Researcher: The target is ribosomal protein uL23 from Syntrophus aciditrophicus: MTELHQIVKRMLVTEKSTLEKDEKNKYYFEVDRRANKIEIRKAVERLLKVTVDDVHVINIKGKKKRTGRIIGKRRDWKKAVVTLAQGNTIDIYHGV

The starting binder is an antibody Fv: VH: EVQLVESGGGVVQPGGSLRLSCAASGFTFSNHAMHWVRQAPGKGLEWVSVIKIDPNNKYYADSVKGRFSISRDDSKNSLYLQMNSLRTEDTALYYCAKGLTLKVFGFLITNMTIDVWGQGTTVTVSS VL: QSVLTQPPSASGTPGQRVTISCSGSSSALERRYVNWYQQLPGTAPKLLIYSDDDRPSGVPDRFSGSKSGTSASLAISGLQSEDEADYYCAATISNGNLVFGGGTKLTVL

Computed backbone of the complex, before any changes:
């Protein structure tokens, strides 16, 4: 059984994701590459105690990285776009 | 200890206006969604409105949409409800209510759970 | 009628277990968390159960919540006279608004 915390790794915060959060209540997460939409929905709902309307997943190819003569590749990862029902929000902690 | 103290209730005629206030203390006000909930005499609870941590993120019950406006001033730890075009069916005890906030991964999570209620302020709309 | 349906009354004797039901008119309740509130006579409501089955600090463990399909239940074991109150379920509906059930008046005989 995959643990819920192992499925949802971190929230992604960019200019684009902030705009979609504010306008569409959409949140971007890095998730376990092996997780499907159903597992991601359950993990977000149970871990964060929020109601989820929709989950969309995106597989991201790792970019090539050159260090001198050695060409490496950053690992592939999975992004989830999670739409929360109205009244459910995730915000950045702004205090100490 | 968390305290929510409502004020601004009173008696008004139909079509009139009132502004309710709620003074909050004992918690970090800016980290919580805030609600208004009302209870007509001898009746059940009716949710009225919520304002989220982002003050532009607001929602209203259909029965009050277009007539009521929720707002907050985080520098004063205060919640407000502007009530316009009041009707006799708006007569109720109006509660200020604090939303539950969870801290997960350094983020604040709000949902529609209310965890602390004030004692309410009475609004009576009658001729 | 309320979107969330509760029996208007319930009763029990001290020491008994009573349950109060809350049913939704739609599949939204299946995918929505249910909260329970206690309102003692003449007082403001108090949170008893949130997120279907979580109990806030200070609420005795004889209060419990559960949900199956489109029906949620509040159970009170070891019923005491001070449990005489109105009980409300609450959940969000499809537009995201919060709604309360009609309330259940619990009488302790």

Where do they meet?

Modeller: CDR-H3 pairs its backbone with the target's T89 to I92 strand and covers hydrophobic residues including M11, L47 and L48. CDR-H2 meets the target loop at Q86 and G87, while the light chain sits around the target's K49. All structures and binding outcomes here are predictions, with no measurements behind them. H: and L: mark the binder's heavy and light chains, target residues have no prefix, and numbering is sequential along each chain.

Researcher: In CDR-L1, L:R32 rests on T51 and forms a salt bridge with D53. Does L:R32T make this a better binder?

Modeller: No, it is predicted to be no different. Threonine only grazes T51, and the binder shifts, trading CDR-H2 contacts at Q86 and G87 for heavy-chain contacts at V8, K9 and Y93. The gains may offset the losses.

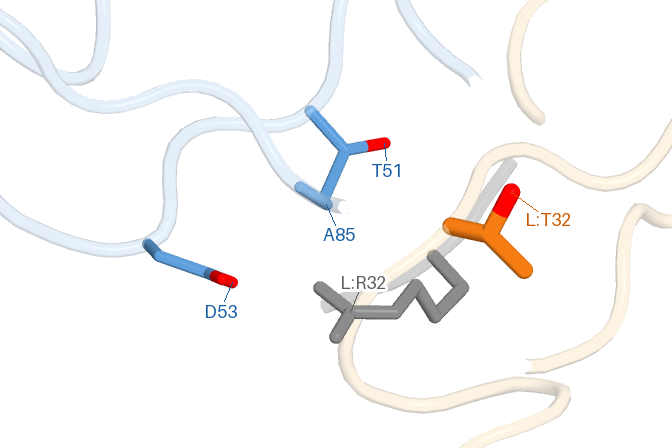
L:R32T, with the old side chain gray, the new one orange, and target residues T51, D53 and A85 blue. Throughout, dashed lines are the polar contacts of just the one model drawn; only those that persist from model to model count as bonds in the text.

Researcher: H:K52 in CDR-H2 lies against G87 and hydrogen-bonds to its backbone. Suppose H:K52R is introduced. What happens to binding?

Modeller: Little change is predicted. Arginine keeps the positive charge and the G87 contact without the hydrogen bond, suggesting that bond is dispensable.

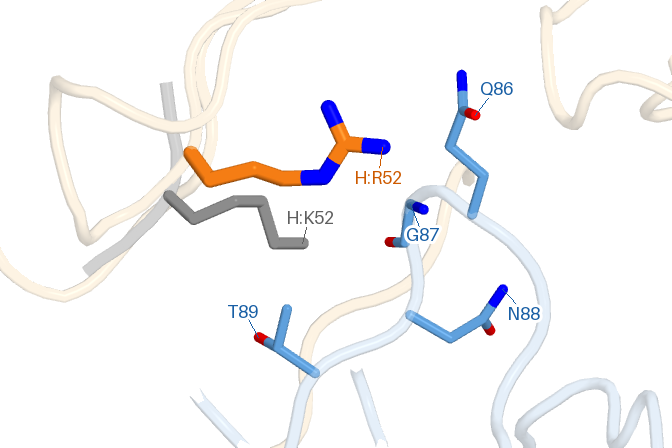
H:K52R beside target residues Q86 to T89.

Researcher: H:L108 in CDR-H3 pairs backbones with D91 and leans on Y93. Is H:L108Y an upgrade over the incumbent, our best design so far?

Modeller: No, it is modelled as a sideways move. Tyrosine keeps both interactions, probably because backbone pairing leaves some freedom in the side chain.

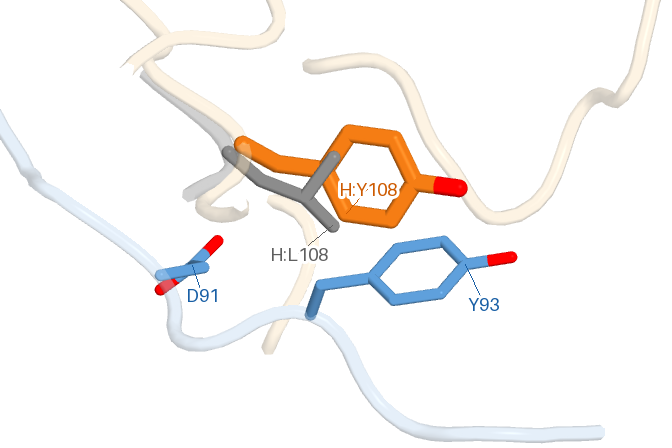
H:L108Y with target residues D91 and Y93.

Researcher: L:R32I puts a branched hydrocarbon in place of the arginine touching T51 and D53. Does it enhance binding?

Modeller: No, predicted binding is about the same. Isoleucine brushes T51, G87 and N88. In a shifted pose, CDR-H2 leaves Q86 and G87, but H:K52 forms a salt bridge with D91 and H:I53 meets Y93, which may compensate.

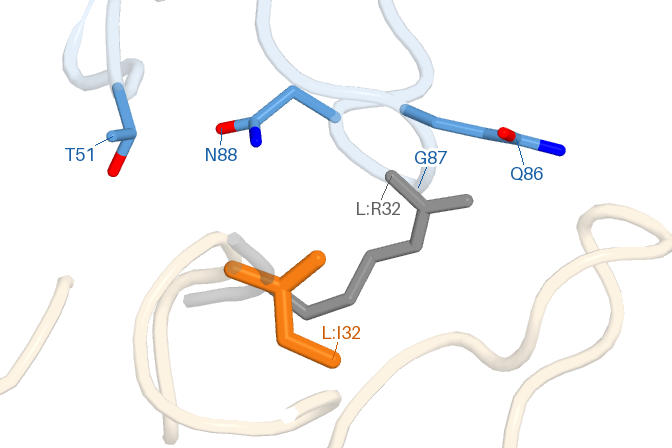
L:R32I near target residues T51, G87 and N88, with the old binder laid onto the new pose.

Researcher: L:N95 in CDR-L3 only just reaches Q86. Does L:N95E make a better binder?

Modeller: No, the prediction is much the same. Glutamate finds no steady partner. The binder shifts, bringing H:F105 against V8, K9 and R10 while losing some packing at Q86, G87 and I90, apparently an even exchange.

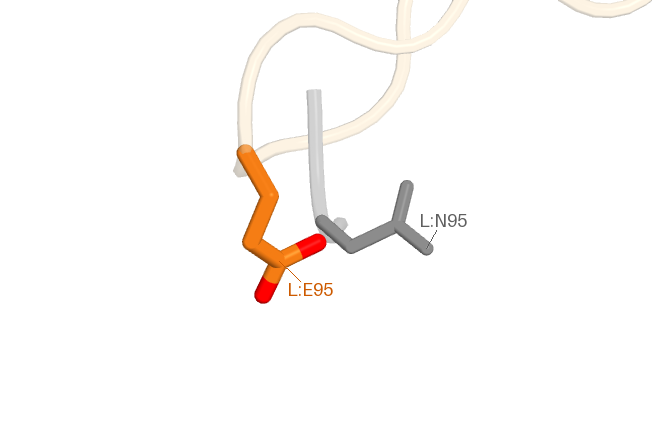
L:N95E, with the old binder laid onto the new pose and no target residue close enough to draw.

Researcher: H:T110 in CDR-H3 holds T89 through a backbone pairing and a further hydrogen bond. Suppose it becomes H:T110W. What then?

Modeller: Hardly any change in binding is expected. The backbone pairing survives, and the indole lies over T89 and D91, perhaps making up for the other bond.

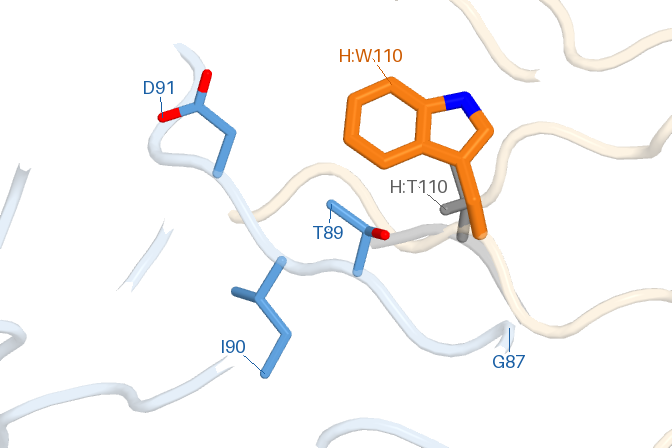
H:T110W alongside target residues T89, I90 and D91.

Researcher: Is L:R32M, an uncharged, flexible replacement for the arginine at T51 and D53, an upgrade?

Modeller: No, it is a sideways move in the predictions. Methionine settles on G87 as the pose shifts. CDR-H2 again exchanges Q86 and G87 for D91 and Y93, suggesting two similarly favorable arrangements.

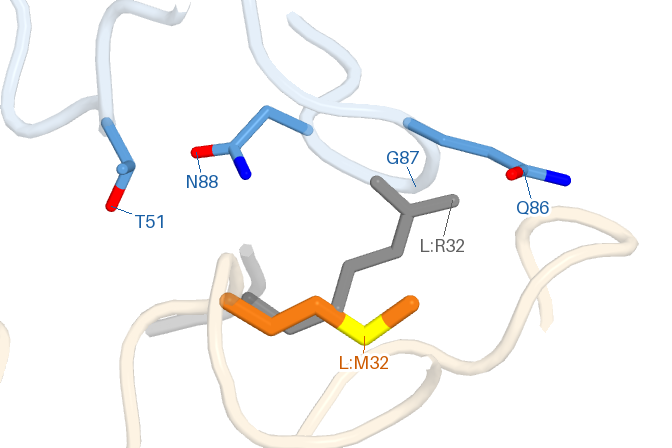
L:R32M near target residues T51 and G87, with the old binder laid onto the new pose.

Researcher: One candidate combines H:G106S, L:R32M and L:S51G. H:G106 in CDR-H3 grazes Y93, L:R32 contacts T51 and D53, and L:S51 in CDR-L2 brushes K49. Does the combination enhance binding?

Modeller: No, computed binding is essentially unaltered, so the starting design remains the incumbent. H:S106 pairs backbones with G95, L:M32 meets G87, and L:G51 still brushes K49. The shifted pose adds contacts at Y93 and H94 but loses CDR-H2's hold on Q86 and G87. These changes may cancel.

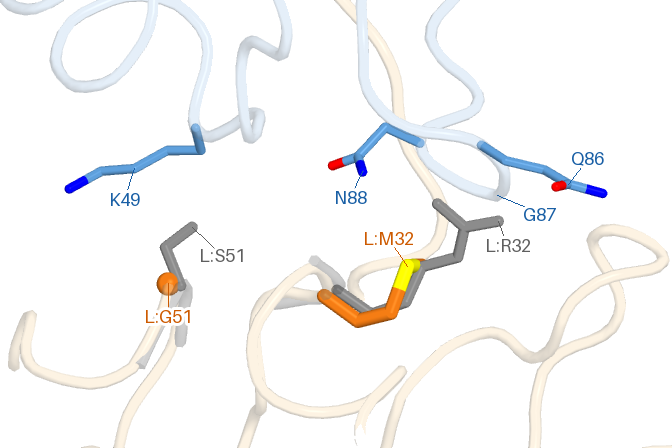
L:R32M and L:S51G near target residues K49 and G87, with the old binder laid onto the new pose.

Researcher: H:V104 in CDR-H3 sits against the helical residue L48. Does H:V104I make a better binder?

Modeller: Yes, it is predicted to, and this becomes the incumbent. Isoleucine still sits against L48. Its extra carbon may suit that hydrophobic surface in this background, though the unchanged contacts leave the reason open.

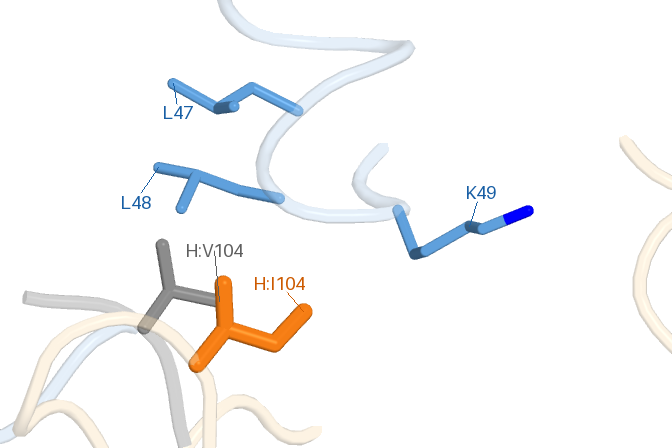
H:V104I beside target residues L47, L48 and K49.

Researcher: H:I109 in CDR-H3 touches both L48 and I90. Suppose H:I109M is introduced. What happens to binding?

Modeller: It is expected to weaken. Methionine reaches the same residues, so the contacts alone don't explain it. A flexible, unbranched chain may fit between helix and strand less snugly.

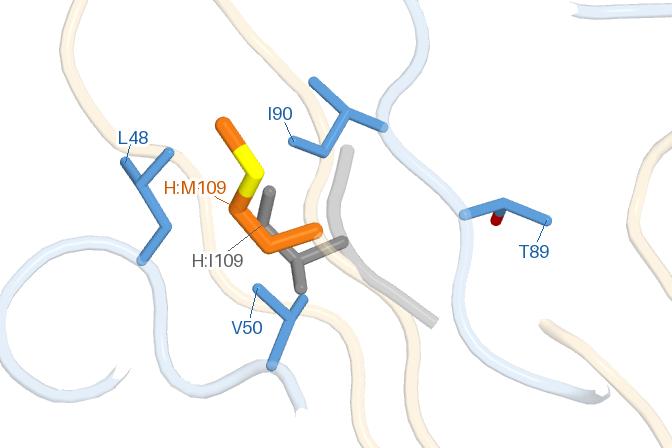
H:I109M among target residues L48, V50, T89 and I90.

Researcher: L:N95Y replaces the asparagine that skims Q86 with an aromatic residue. Is it an upgrade over the incumbent?

Modeller: No, it is a predicted downgrade. Tyrosine still only skims Q86. Elsewhere, L:Y33 gains a hydrogen bond to the R46 backbone and H:L108 loses its packing against Y93. That loss may matter, but the cause is unclear.

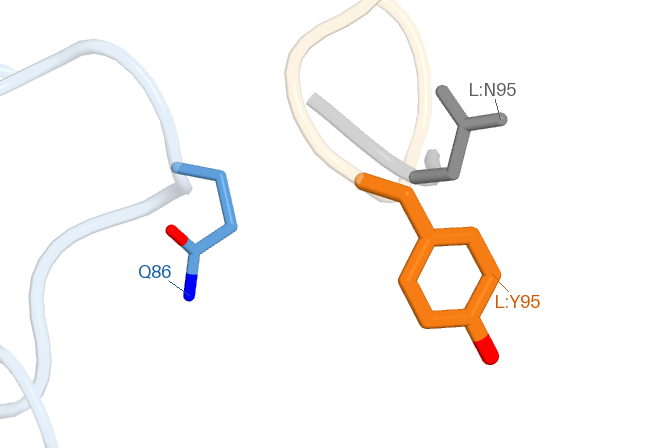
L:N95Y with target residue Q86.

Researcher: Consider H:K52R, H:I53L and H:G106D together. H:K52 bonds to and rests on G87, its neighbor H:I53 grazes D91, and H:G106 now pairs backbones with Y93. Does this candidate enhance binding?

Modeller: No, it greatly reduces predicted binding. No reliable pose emerges, so there are no new contacts to interpret. Aspartate might strain the loop or bring an unwelcome charge, and H:K52R alone is neutral in the starting design, but no single mutation can be blamed.

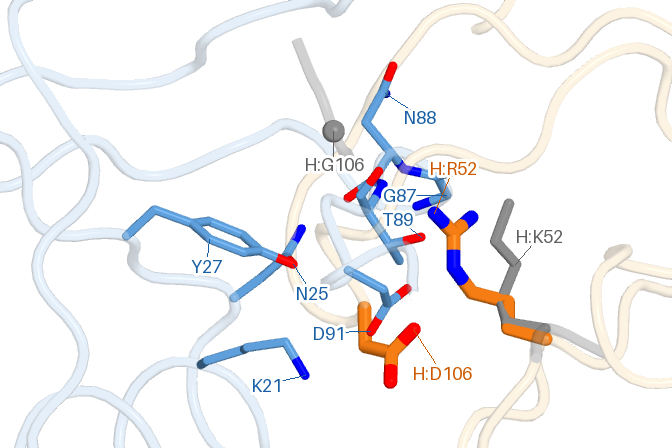
H:K52R and H:G106D laid onto the earlier design's pose, with target residues including K21, Y27, G87 and D91.

Researcher: L:Y33 in CDR-L1 hydrogen-bonds to the E45 backbone and lies along K49. Does L:Y33W make a better binder?

Modeller: No, it is modelled as no different. Tryptophan covers E45, R46 and K49 and bonds to the V50 backbone instead. L:R31 gains packing against R41, while L:R32 loses its D53 salt bridge. Either hydrogen-bonding aromatic seems to serve.

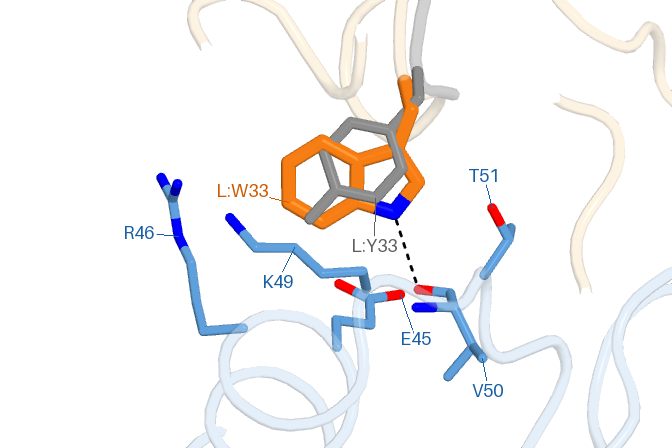
L:Y33W against target residues E45, R46, K49 and V50.

Researcher: Suppose H:I109L replaces the isoleucine touching L48 and I90 with its isomer. How does binding respond?

Modeller: The prediction is that it weakens. Leucine touches L48, I90 and also I92, and the pose shifts, with the heavy chain gaining contacts at K9, R10 and Y93 while CDR-H2 leaves Q86 and G87. Similar shifts are neutral in other candidates, so, given the methionine result, isoleucine's branching near the backbone probably matters.

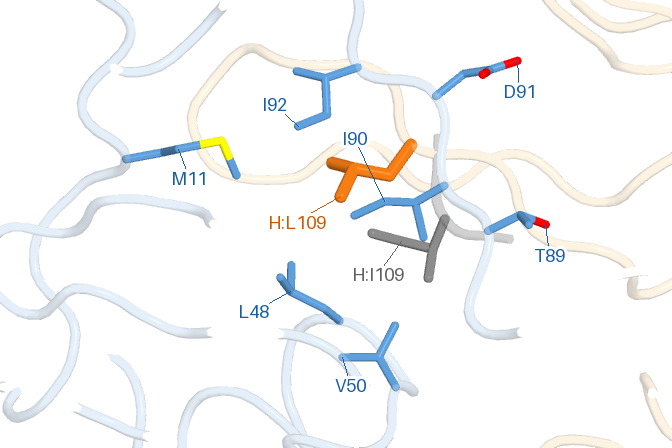
H:I109L among target residues M11, L48, I90 and I92.

Researcher: H:F105 in CDR-H3 rests on L47. Is H:F105Y an upgrade?

Modeller: Yes, it is a predicted upgrade, and it joins H:V104I in the incumbent. Tyrosine keeps L47 and also reaches L4. The hydroxyl may extend the ring's reach while preserving its hydrophobic contact.

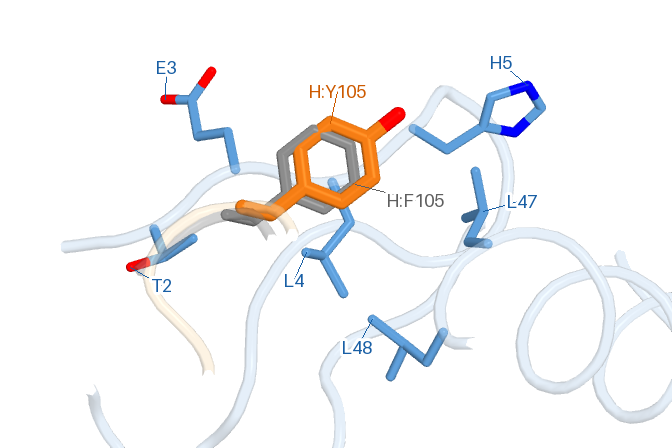
H:F105Y near target residues L4, H5 and L47.

Researcher: L:G96 in CDR-L3 makes only glancing contact with Q86. Does L:G96N enhance binding?

Modeller: No, it reduces computed binding. Asparagine lies more fully against Q86, but H:K103 loses a hydrogen bond to Y93, which may outweigh the local gain.

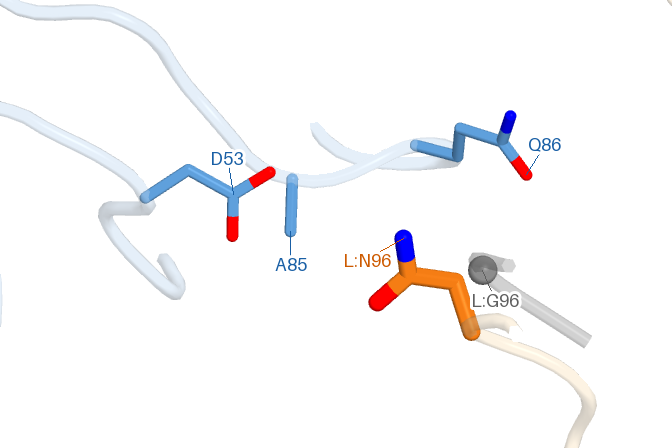
L:G96N with target residues D53, A85 and Q86.

Researcher: Take H:Y59M, H:K103V and L:G96N together. H:Y59 in CDR-H2 leans on Q86, H:K103 in CDR-H3 touches and hydrogen-bonds to Y93, and L:G96 grazes Q86. Do they make a better binder?

Modeller: Yes, they are predicted to, and all three enter the incumbent. H:M59 keeps Q86, H:V103 rests on Y93 without the bond, and L:N96 covers A85 and Q86. L:R32 loses its D53 salt bridge and L:Y33 its V50 contact. Since L:G96N alone is unfavorable, its partners may accommodate it or simply outweigh it; the credit cannot be divided.

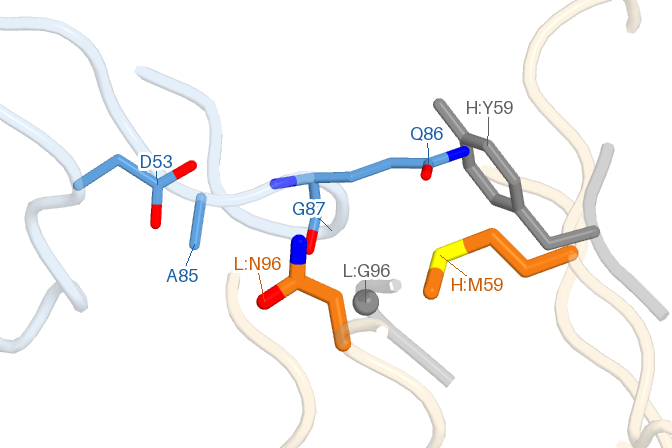
H:Y59M and L:G96N around target residues A85, Q86 and G87.

Researcher: Suppose H:I104V, L:A28S and L:I93L are introduced. H:I104 touches L48, while L:A28 in CDR-L1 and L:I93 in CDR-L3 have no lasting target contact. What happens to binding?

Modeller: Little change is predicted, so the incumbent stays. Valine still touches L48, and neither new light-chain residue engages the target steadily. Isoleucine's earlier advantage may depend on the background, or the other mutations may mask its loss.

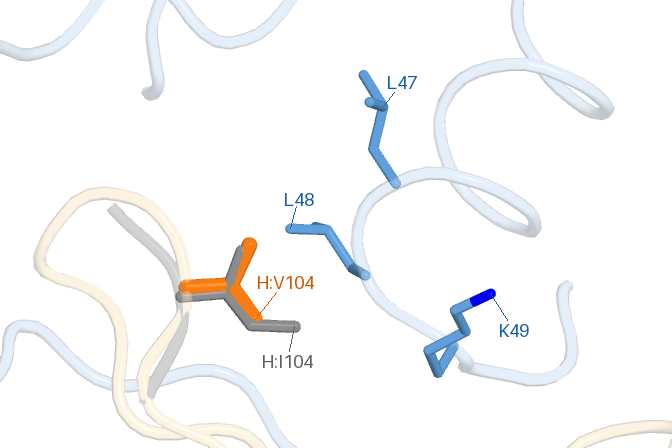
H:I104V beside target residues L47, L48 and K49.

Researcher: Which design is best overall?

Modeller: The one carrying H:Y59M, H:K103V, H:V104I, H:F105Y and L:G96N. It is predicted to bind far better than the start, with a confidently modelled interface: VH: EVQLVESGGGVVQPGGSLRLSCAASGFTFSNHAMHWVRQAPGKGLEWVSVIKIDPNNKMYADSVKGRFSISRDDSKNSLYLQMNSLRTEDTALYYCAKGLTLVIYGFLITNMTIDVWGQGTTVTVSS VL: QSVLTQPPSASGTPGQRVTISCSGSSSALERRYVNWYQQLPGTAPKLLIYSDDDRPSGVPDRFSGSKSGTSASLAISGLQSEDEADYYCAATISNNNLVFGGGTKLTVL

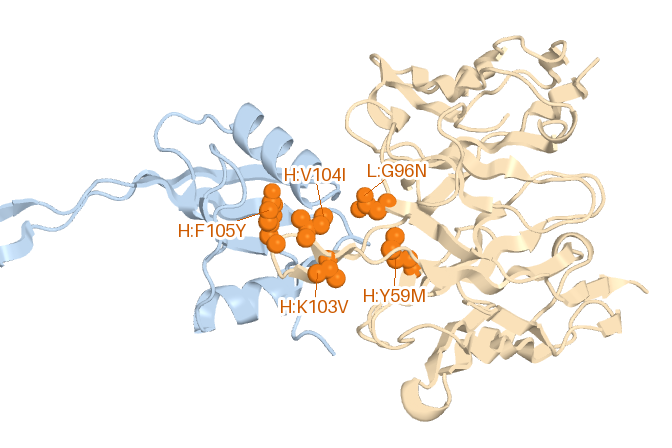
The whole final complex, with the target pale blue, the binder pale orange and the side chains that differ from the start as orange spheres.

Researcher: What does this target want from a binder?

Modeller: The predictions favor a CDR-H3 that pairs backbones with T89, D91 and Y93, through H:T110, H:L108 and H:G106, while covering the adjacent hydrophobic patch. They prefer isoleucine at H:109 between L48 and I90, tyrosine at H:105 against L47, and a branched hydrophobic residue at H:104 against L48, with isoleucine ahead in the isolated comparison. H:F107 covers M11, I90 and I92, and L:D54 forms a salt bridge with K49, though neither is varied.

Around that core, they favor H:M59, H:V103 and L:N96 as a set, and accept tyrosine or tryptophan at L:33. Larger aromatics at H:108 and H:110 bring no predicted gain, and the L:R32 salt bridge appears dispensable. They argue against methionine or leucine at H:109, tyrosine at L:95, L:G96N on its own and, most strongly, the combination of H:K52R, H:I53L and H:G106D.